# Reading the interface of a minibinder and a DUF4276 protein

The starting design is a 75-residue helical minibinder that lays its first two helices against a DUF4276 family protein from Longimicrobium sp.

Target sequence: MSDVWIYVEGGGGKDSKDHLRQAFGQFLSGPRVAAREQRIRWRIVLCGSREQTYRMFQHRLQTQPDPGPVFLLVDADRPVSGTPREHLSGGETRWDLSFAGDRQCHLMVQVMESWFLADQAALVAFYGREFAAAQLSNRANVEEIPKQQVYESLDRATRNTRKGKYDKADHAPQILKNLDPERVRARAPHCNRLFEDLLKAIA

Starting binder sequence: DEEDEEEEIENKLDDLFPELLRLIEKFGGKGHEARKMFNKLERADLDGENLKEILRLIKELAEYLKEELEEEEED

Structure prediction before any mutation:
């Protein structure tokens, strides 16, 4: 009867929502399995644009009398120094998040692709031996890698592979689906925070 | 089997919610009936007993939005 709702930025192109939903479901399989064991329905909604993701999150919390556990997940797009809710209320985003709690707001820091850099083995498995691992930016905390550098290093590491340079629409769902969550959580504190808060809400 | 089928329909519905809400918000005050239908659809538990009603609500909402778009074009 109870549901967990996760509103996620992304999936704006055709045919990409289903693949990206499956990929997030697989990456978040720990919380997802825990939800099923508690008979909690698992709802991942790929909202497309950043603004549409905010509108869906806001709408559910403000219009449903018993909304259940509801989560927002978007790219940070820049370095994060405060809570995710503070980050999204300031800067260029300037969202009113007064209707939501701190633990409902979550960020992929600095972008979803930052998570890919935390699991080079998954990238090698997808792109093959022509993947140029030395070209990737490499930090213990992947959230410290600037957004532009994440994309530039992925482009350089992948452009000579048979699959070609990184393409978000065609490659990201498959990469995300096969990431090792434990490797990503160890190198992306806000990803770890997301897992912890999902599991707490399900328990 | 039946559980997999219900999950697949639920996923398709969840993929539609953002676009439906975007269209409803485009109509502003004209969209209040569509918003009531959307809220009802978002609250629905998808199971075998409710599947036909959920599909009926989707069709009603789609027809309502289609008519609102046609009226907007005539203006």
């Amino acid at each position: 009867m109870s549901d967990v709702w996760i509103y996620v930025e992304g999936g704006g192109g055709k045919d990409s929502k289903d693949h990206l939903r499956q990929a997030f479901g697989q990456f978040l399989s720990g919380p997802r399995v825990a939800a099923r064991e508690q008979r909690i329905r698992w709802r991942i909604v790929l909202c497309g644009s950043r603004e549409q993701t905010y509108r869906m999150f806001q709408h559910r919390l403000q219009t449903q009398p018993d909304p259940g556990p509801v989560f927002l997940l978007v790219d940070a797009d820049r370095p994060v120094s405060g809570t995710p809710r503070e980050h999204l209320s300031g800067g260029e985003t300037r969202w009113d998040l007064s209707f939501a709690g701190d633990r409902q707001c979550h960020l992929m820091v600095q972008v979803m692709e930052s998570w890919f850099l935390a699991d080079q083995a998954a990238l090698v498995a997808f792109y093959g031996r022509e993947f140029a691992a030395a070209q990737l930016s490499n930090r213990a905390n992947v959230e410290e890698i600037p957004k532009q550098q994440v994309y530039e290093s992925l482009d350089r590491a992948t452009r000579n592979t048979r699959k070609g340079k990184y393409d978000k629409a065609d490659h990201a769902p498959q990469i995300l689906k096969n990431l090792d969550p434990e490797r990503v959580r160890a190198r992306a504190p806000h990803c770890n925070r997301l897992f912890e808060d999902l599991l707490k809400a399900i328990a | 089997d039946e559980e997999d089928e219900e999950e697949e329909i639920e996923n398709k519905l969840d993929d539609l919610f953002p676009e439906l809400l975007r269209l409803i918000e485009k109509f502003g005050g004209k969209g209040h009936e569509a918003r009531k239908m959307f809220n009802k659809l978002e609250r629905a538990d998808l199971d075998g007993e409710n599947l036909k009603e959920i599909l009926r609500l989707i069709k009603e909402l789609a027809e309502y939005l289609k008519e609102e778009l046609e009226e907007e074009e005539e203006d």

On helix 1, binder E7, E10, D14 and D15 pair with target arginines, while binder F17, P18 and L21 cover a patch including target W5, V45 and M56. Helix 2 brings binder R35, F38, N39 and E42 to the region around target H59 and R60.

All structures and outcomes here are computed, and none is confirmed by experiment. Each mutant is compared with the parent, the best design up to that point, and every change is in the binder.

## 1. E7->K/L21->I

Q: Binder E7 forms a salt bridge with target R36, and binder L21 rests against target R55, M56 and H59. Does E7->K/L21->I strengthen the predicted hold on the target?

A: No, predicted binding gets far weaker, and the mutant cannot be placed reliably. Lysine may repel target R36, and beta-branched isoleucine may fit poorly, but their effects cannot be separated.

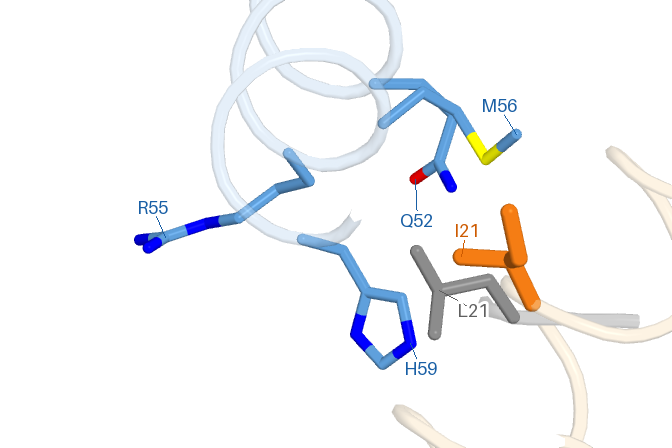
L21->I overlaid on the parent's pose near target R55, M56 and H59, with the old side chain gray, the new one orange and target residues blue. Only one of the repeated predictions is pictured each time, with dashes for its possible hydrogen bonds; the discussion ignores those that don't recur across predictions.

## 2. E10->L

Q: Binder E10, on helix 1, pairs with target R41 and R43. Is E10->L predicted to be beneficial, detrimental or neutral?

A: Beneficial in the prediction, so this becomes the parent. Leucine only grazes those arginines, but binder D14 now meets target W5, and binder N11 and D15 gain hydrogen bonds. The helix may settle better overall, despite losing some other contacts.

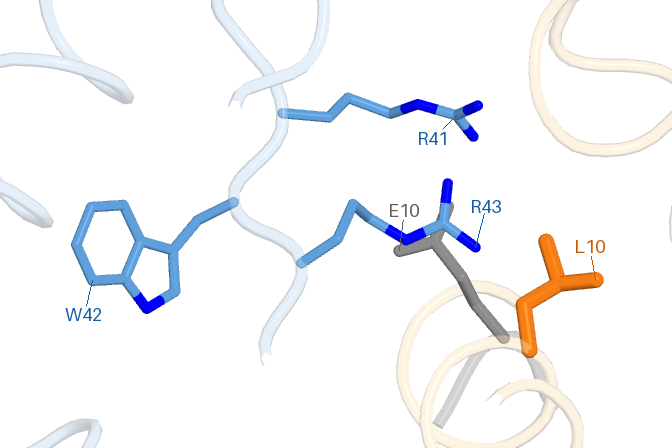
E10->L beside target R41, W42 and R43.

## 3. E8->L/R35->Q

Q: Binder E8, on helix 1, brushes target Q22, while binder R35 lies against target H59 and hydrogen-bonds to it. With E8->L/R35->Q, is the binder expected to become less sticky?

A: Yes, it is predicted to be less sticky. Leucine finds no lasting contact, and glutamine hardly reaches target H59. Reduced packing on that histidine is a plausible cause, though either change could contribute.

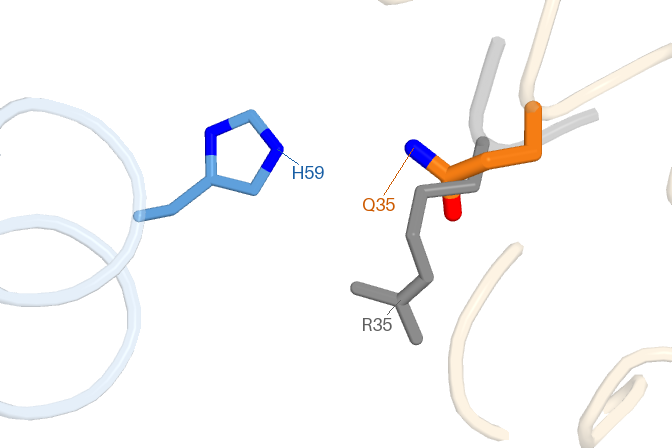
R35->Q beside target H59.

## 4. F38->L

Q: Binder F38, on helix 2, presses against target M56 and H59. Is F38->L predicted to strengthen or weaken binding?

A: It is predicted to weaken it greatly. Leucine loses target M56 and only skims H59. Hydrophobicity alone seems insufficient here, where the reach and flat face of the ring probably matter.

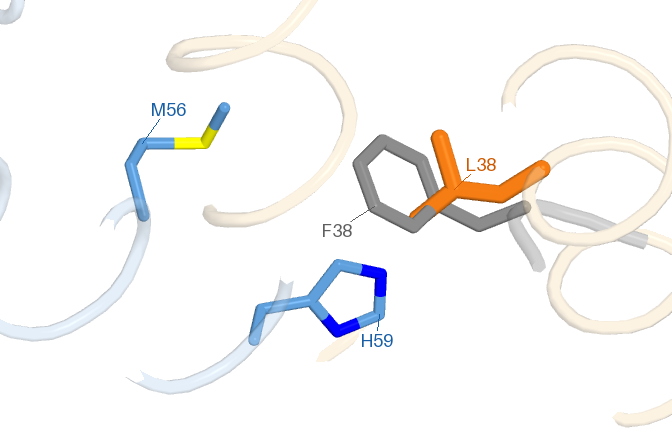
F38->L beside target M56 and H59.

## 5. D45->S

Q: Binder D45, on helix 2, makes a salt bridge with target R43. Does D45->S tighten the modelled grip?

A: No, modelled binding gets weaker. Serine still hydrogen-bonds to target R43, but binder N39 and E42 lose contacts with target Q64. Removing a negative charge beside this arginine-rich strand is a likely cost.

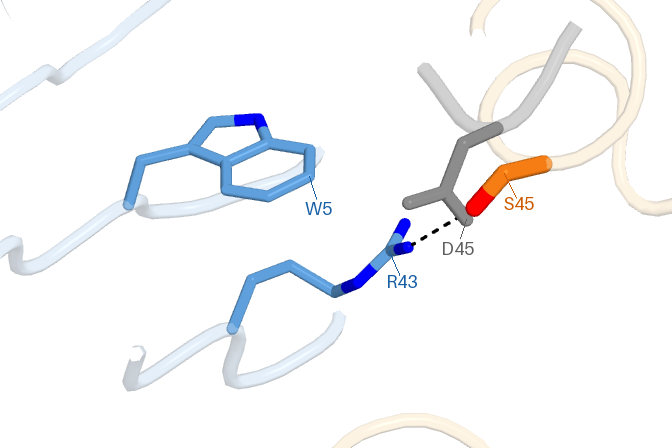
D45->S near target W5 and R43.

## 6. D45->E

Q: The parent still has D45 paired with target R43. Which label fits the prediction for D45->E: beneficial, detrimental or neutral?

A: Neutral, so the parent keeps aspartate. Glutamate trades the salt bridge for packing against target W5 and a backbone hydrogen bond with target R41. Taken with the serine result, this suggests that charge matters more than one exact pairing.

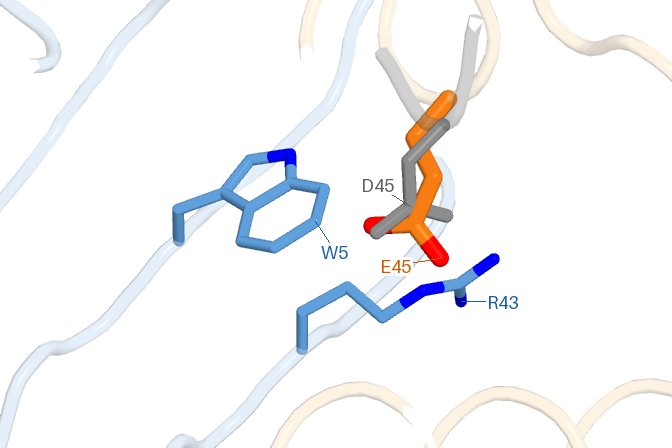
D45->E near target W5 and R43.

## 7. L46->K

Q: Binder L46, on helix 2, sits against target W5, R60 and Q64. Does L46->K make the binder less sticky in the prediction?

A: No, it is predicted to be stickier, and the change is carried forward. Lysine hydrogen-bonds to the backbone of target P65, and binder E7 gains a salt bridge with target R32. A flexible hydrogen-bond donor may suit this target loop better than leucine does.

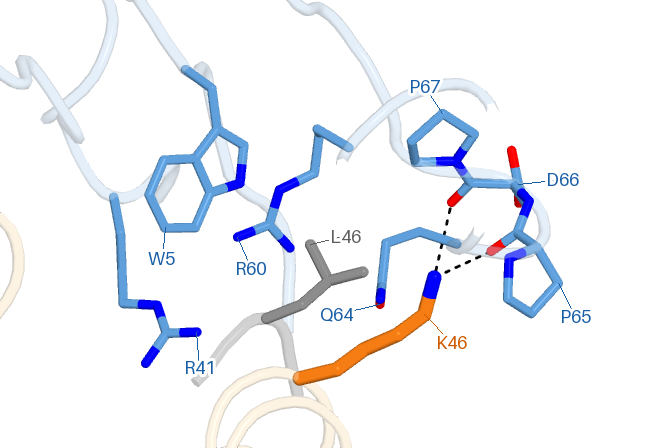
L46->K with target W5, R60, Q64, P65 and D66.

## 8. N11->L/E42->K

Q: Binder N11 touches target R21 and hydrogen-bonds to the backbone of target W42. Binder E42 hydrogen-bonds to target H59 and pairs with target R60. Is N11->L/E42->K predicted to strengthen or weaken binding?

A: It is predicted to weaken it sharply, and no dependable binding arrangement emerges. Leucine's side chain cannot hydrogen-bond, and lysine would bring positive charge toward target R60. Either or both could be responsible.

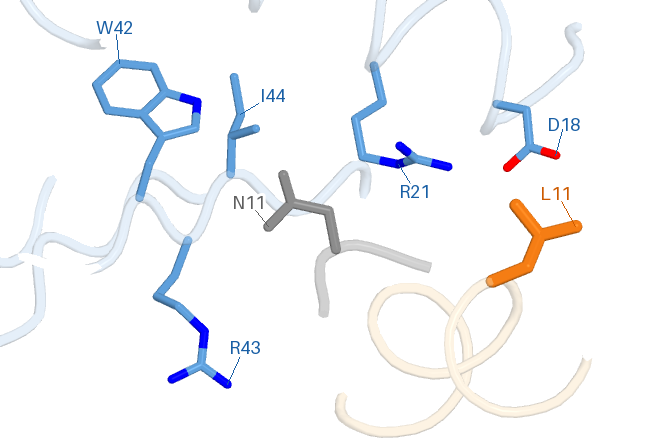
N11->L overlaid on the parent's pose near target R21, W42 and R43.

## 9. L21->F/R35->M

Q: Binder L21 contacts target R55, M56 and H59, while binder R35 now lies near the similarly charged target R55. Does L21->F/R35->M strengthen the computed hold?

A: Yes, computed binding strengthens, and both changes join the parent. Phenylalanine keeps leucine's partners, and methionine leans on target H59. The ring may fill the patch better while methionine relieves repulsion, but neither can be credited alone.

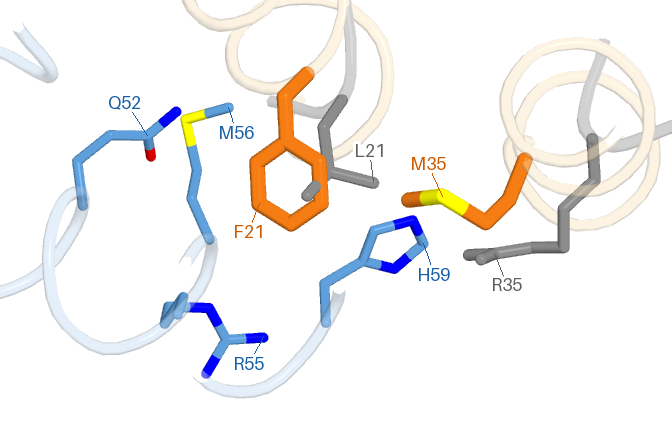
L21->F/R35->M with target Q52, R55, M56 and H59.

## 10. E2->Q/D15->N

Q: On helix 1, binder E2 has no regular partner. Binder D15 contacts target K17 and pairs with target R21, close to the acidic target D18. Is E2->Q/D15->N expected to be beneficial, detrimental or neutral?

A: Neutral in the prediction, and neither change is kept. Glutamine stays clear of the target, while asparagine hydrogen-bonds to target D18 and R21. Relief of repulsion may offset the lost salt bridge.

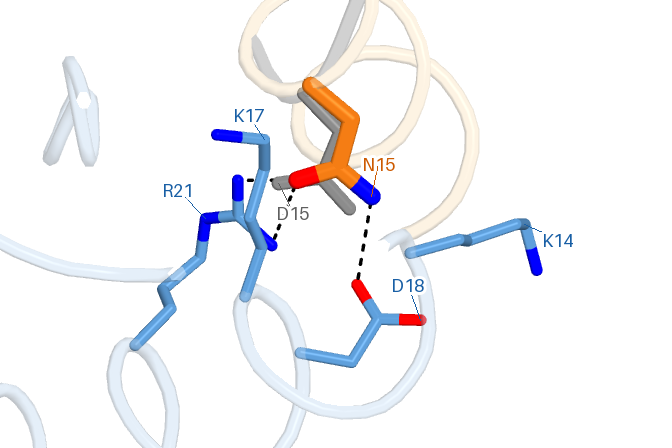
D15->N with target K14, K17, D18 and R21.

## 11. E42->A

Q: Binder E42, on helix 2, has a hydrogen bond to target H59 and a salt bridge to target R60. With E42->A, is the modelled binder less sticky?

A: Yes, it is modelled as less sticky. Alanine makes neither bond and scarcely reaches target R60 and Q64. This single change suggests that the glutamate's polar contacts help anchor the helix.

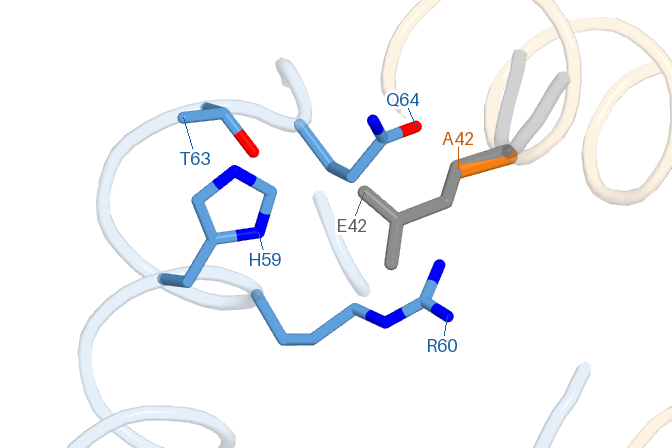
E42->A with target H59, R60, T63 and Q64.

## 12. I24->A/L57->K

Q: Binder I24, on helix 1, and L57, on helix 3, make no consistent target contact. Is I24->A/L57->K predicted to strengthen or weaken binding?

A: It is predicted to weaken it. Neither replacement engages the target, yet binder E19 loses its salt bridge to target K17, and binder E42 its hydrogen bond to target H59. One or both changes may disturb the internal packing that positions the helices.

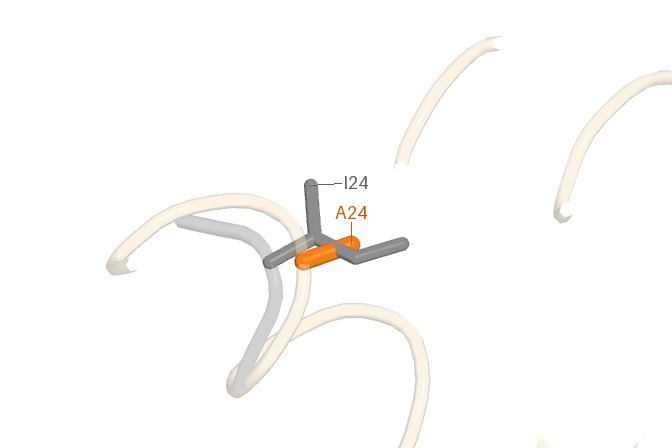
I24->A, with no target residue near enough to show.

## 13. D15->N/R43->Q

Q: Binder D15 sits among target K17, D18 and R21, and binder R43, on helix 2, rests on target P65. Does D15->N/R43->Q strengthen the predicted hold?

A: No, predicted binding stays roughly where it was, and the parent stands. Asparagine again hydrogen-bonds to target D18 and R21, while glutamine just brushes target Q64. The arginine's contact with target P65 appears dispensable.

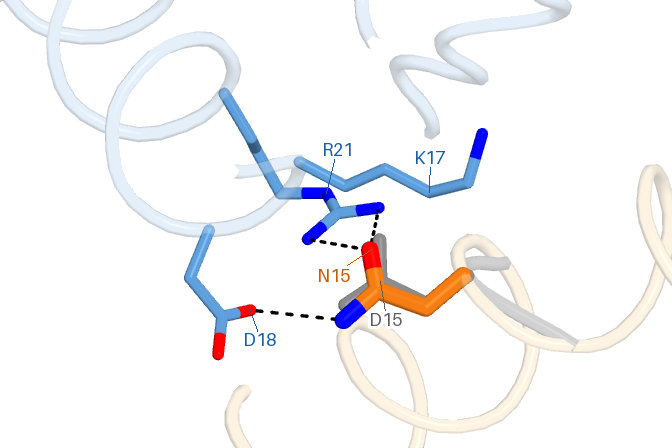
D15->N beside target K17, D18 and R21.

## 14. D15->N

Q: Binder D15 touches target K17, with the oppositely charged target R21 and like-charged target D18 alongside. Choose a predicted label for D15->N alone: beneficial, detrimental or neutral.

A: Neutral, so aspartate remains. The same hydrogen bonds to target D18 and R21 appear, with no shifts elsewhere. This supports an even trade of mixed charge interactions for hydrogen bonds.

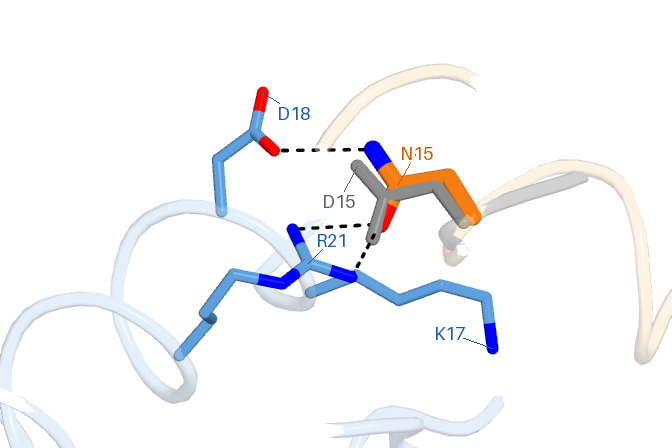
D15->N with target K17, D18 and R21.

## 15. R22->G

Q: Binder R22, on helix 1, makes only glancing contact with target Q52. Is R22->G expected to leave the binder less sticky?

A: No, it is predicted to be about equally sticky, and it is not kept. Glycine also grazes target Q52. The long side chain probably adds little here, although glycine generally makes helices less stable.

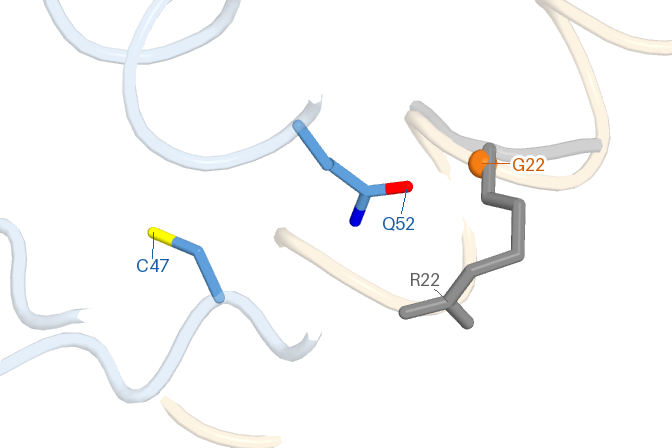
R22->G near target C47 and Q52.

## 16. E3->D

Q: Binder E3, near the start of helix 1, forms a salt bridge with target R36. Is E3->D predicted to strengthen or weaken binding?

A: Neither; predicted binding stays about the same, and the parent is retained. Aspartate preserves the salt bridge, suggesting that either acid is long enough.

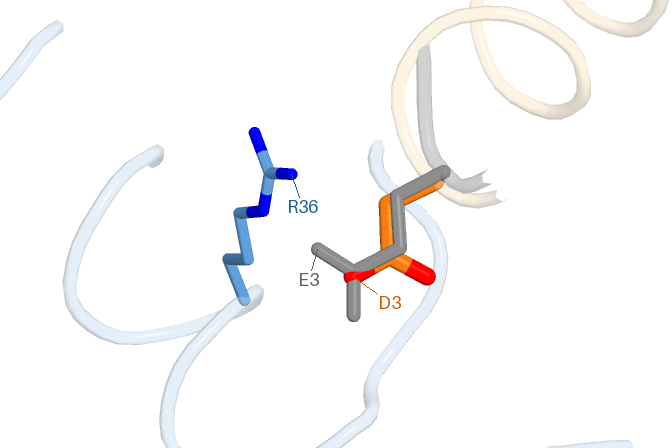
E3->D beside target R36.

## What this target wants from a binder

The best design carries E10->L/L21->F/R35->M/L46->K. Its predicted binding is far better than the starting design's, and its interface is modelled with confidence.

Final binder sequence: DEEDEEEEILNKLDDLFPELFRLIEKFGGKGHEAMKMFNKLERADKDGENLKEILRLIKELAEYLKEELEEEEED

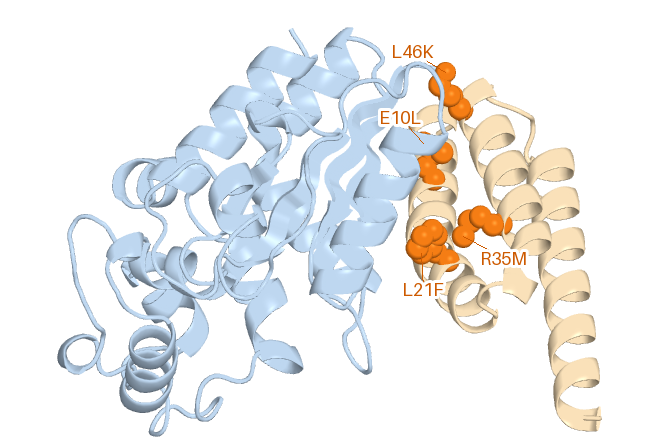
The final complex, with the target pale blue, the binder pale orange and side chains that differ from the start as orange spheres.

The predictions favor substantial nonpolar side chains against target R55, M56 and H59. Binder position 38 prefers phenylalanine to leucine by a wide margin, and binder F21 and M35 are favored as a pair. Binder F17 and P18 extend this packing to target W5 and V45, though neither is varied.

Around that patch, the predictions favor acids facing target arginines, especially binder E42 against target R60 and either acid at binder position 45 near target R41 and R43. Not every salt bridge is worth keeping, since binder position 10 does better with leucine. Conversely, binder position 46 does better with lysine, which reaches the target's backbone, than with leucine. Binder positions 2, 3, 15, 22 and 43 tolerate the replacements tried.

The predictions argue against shrinking binder F38 or removing the charge of binder E42 or D45. Paired changes also suggest, less conclusively, avoiding lysine at binder positions 7 and 42 and preserving hydrophobic residues such as binder I24 and L57, which may support the interface from behind.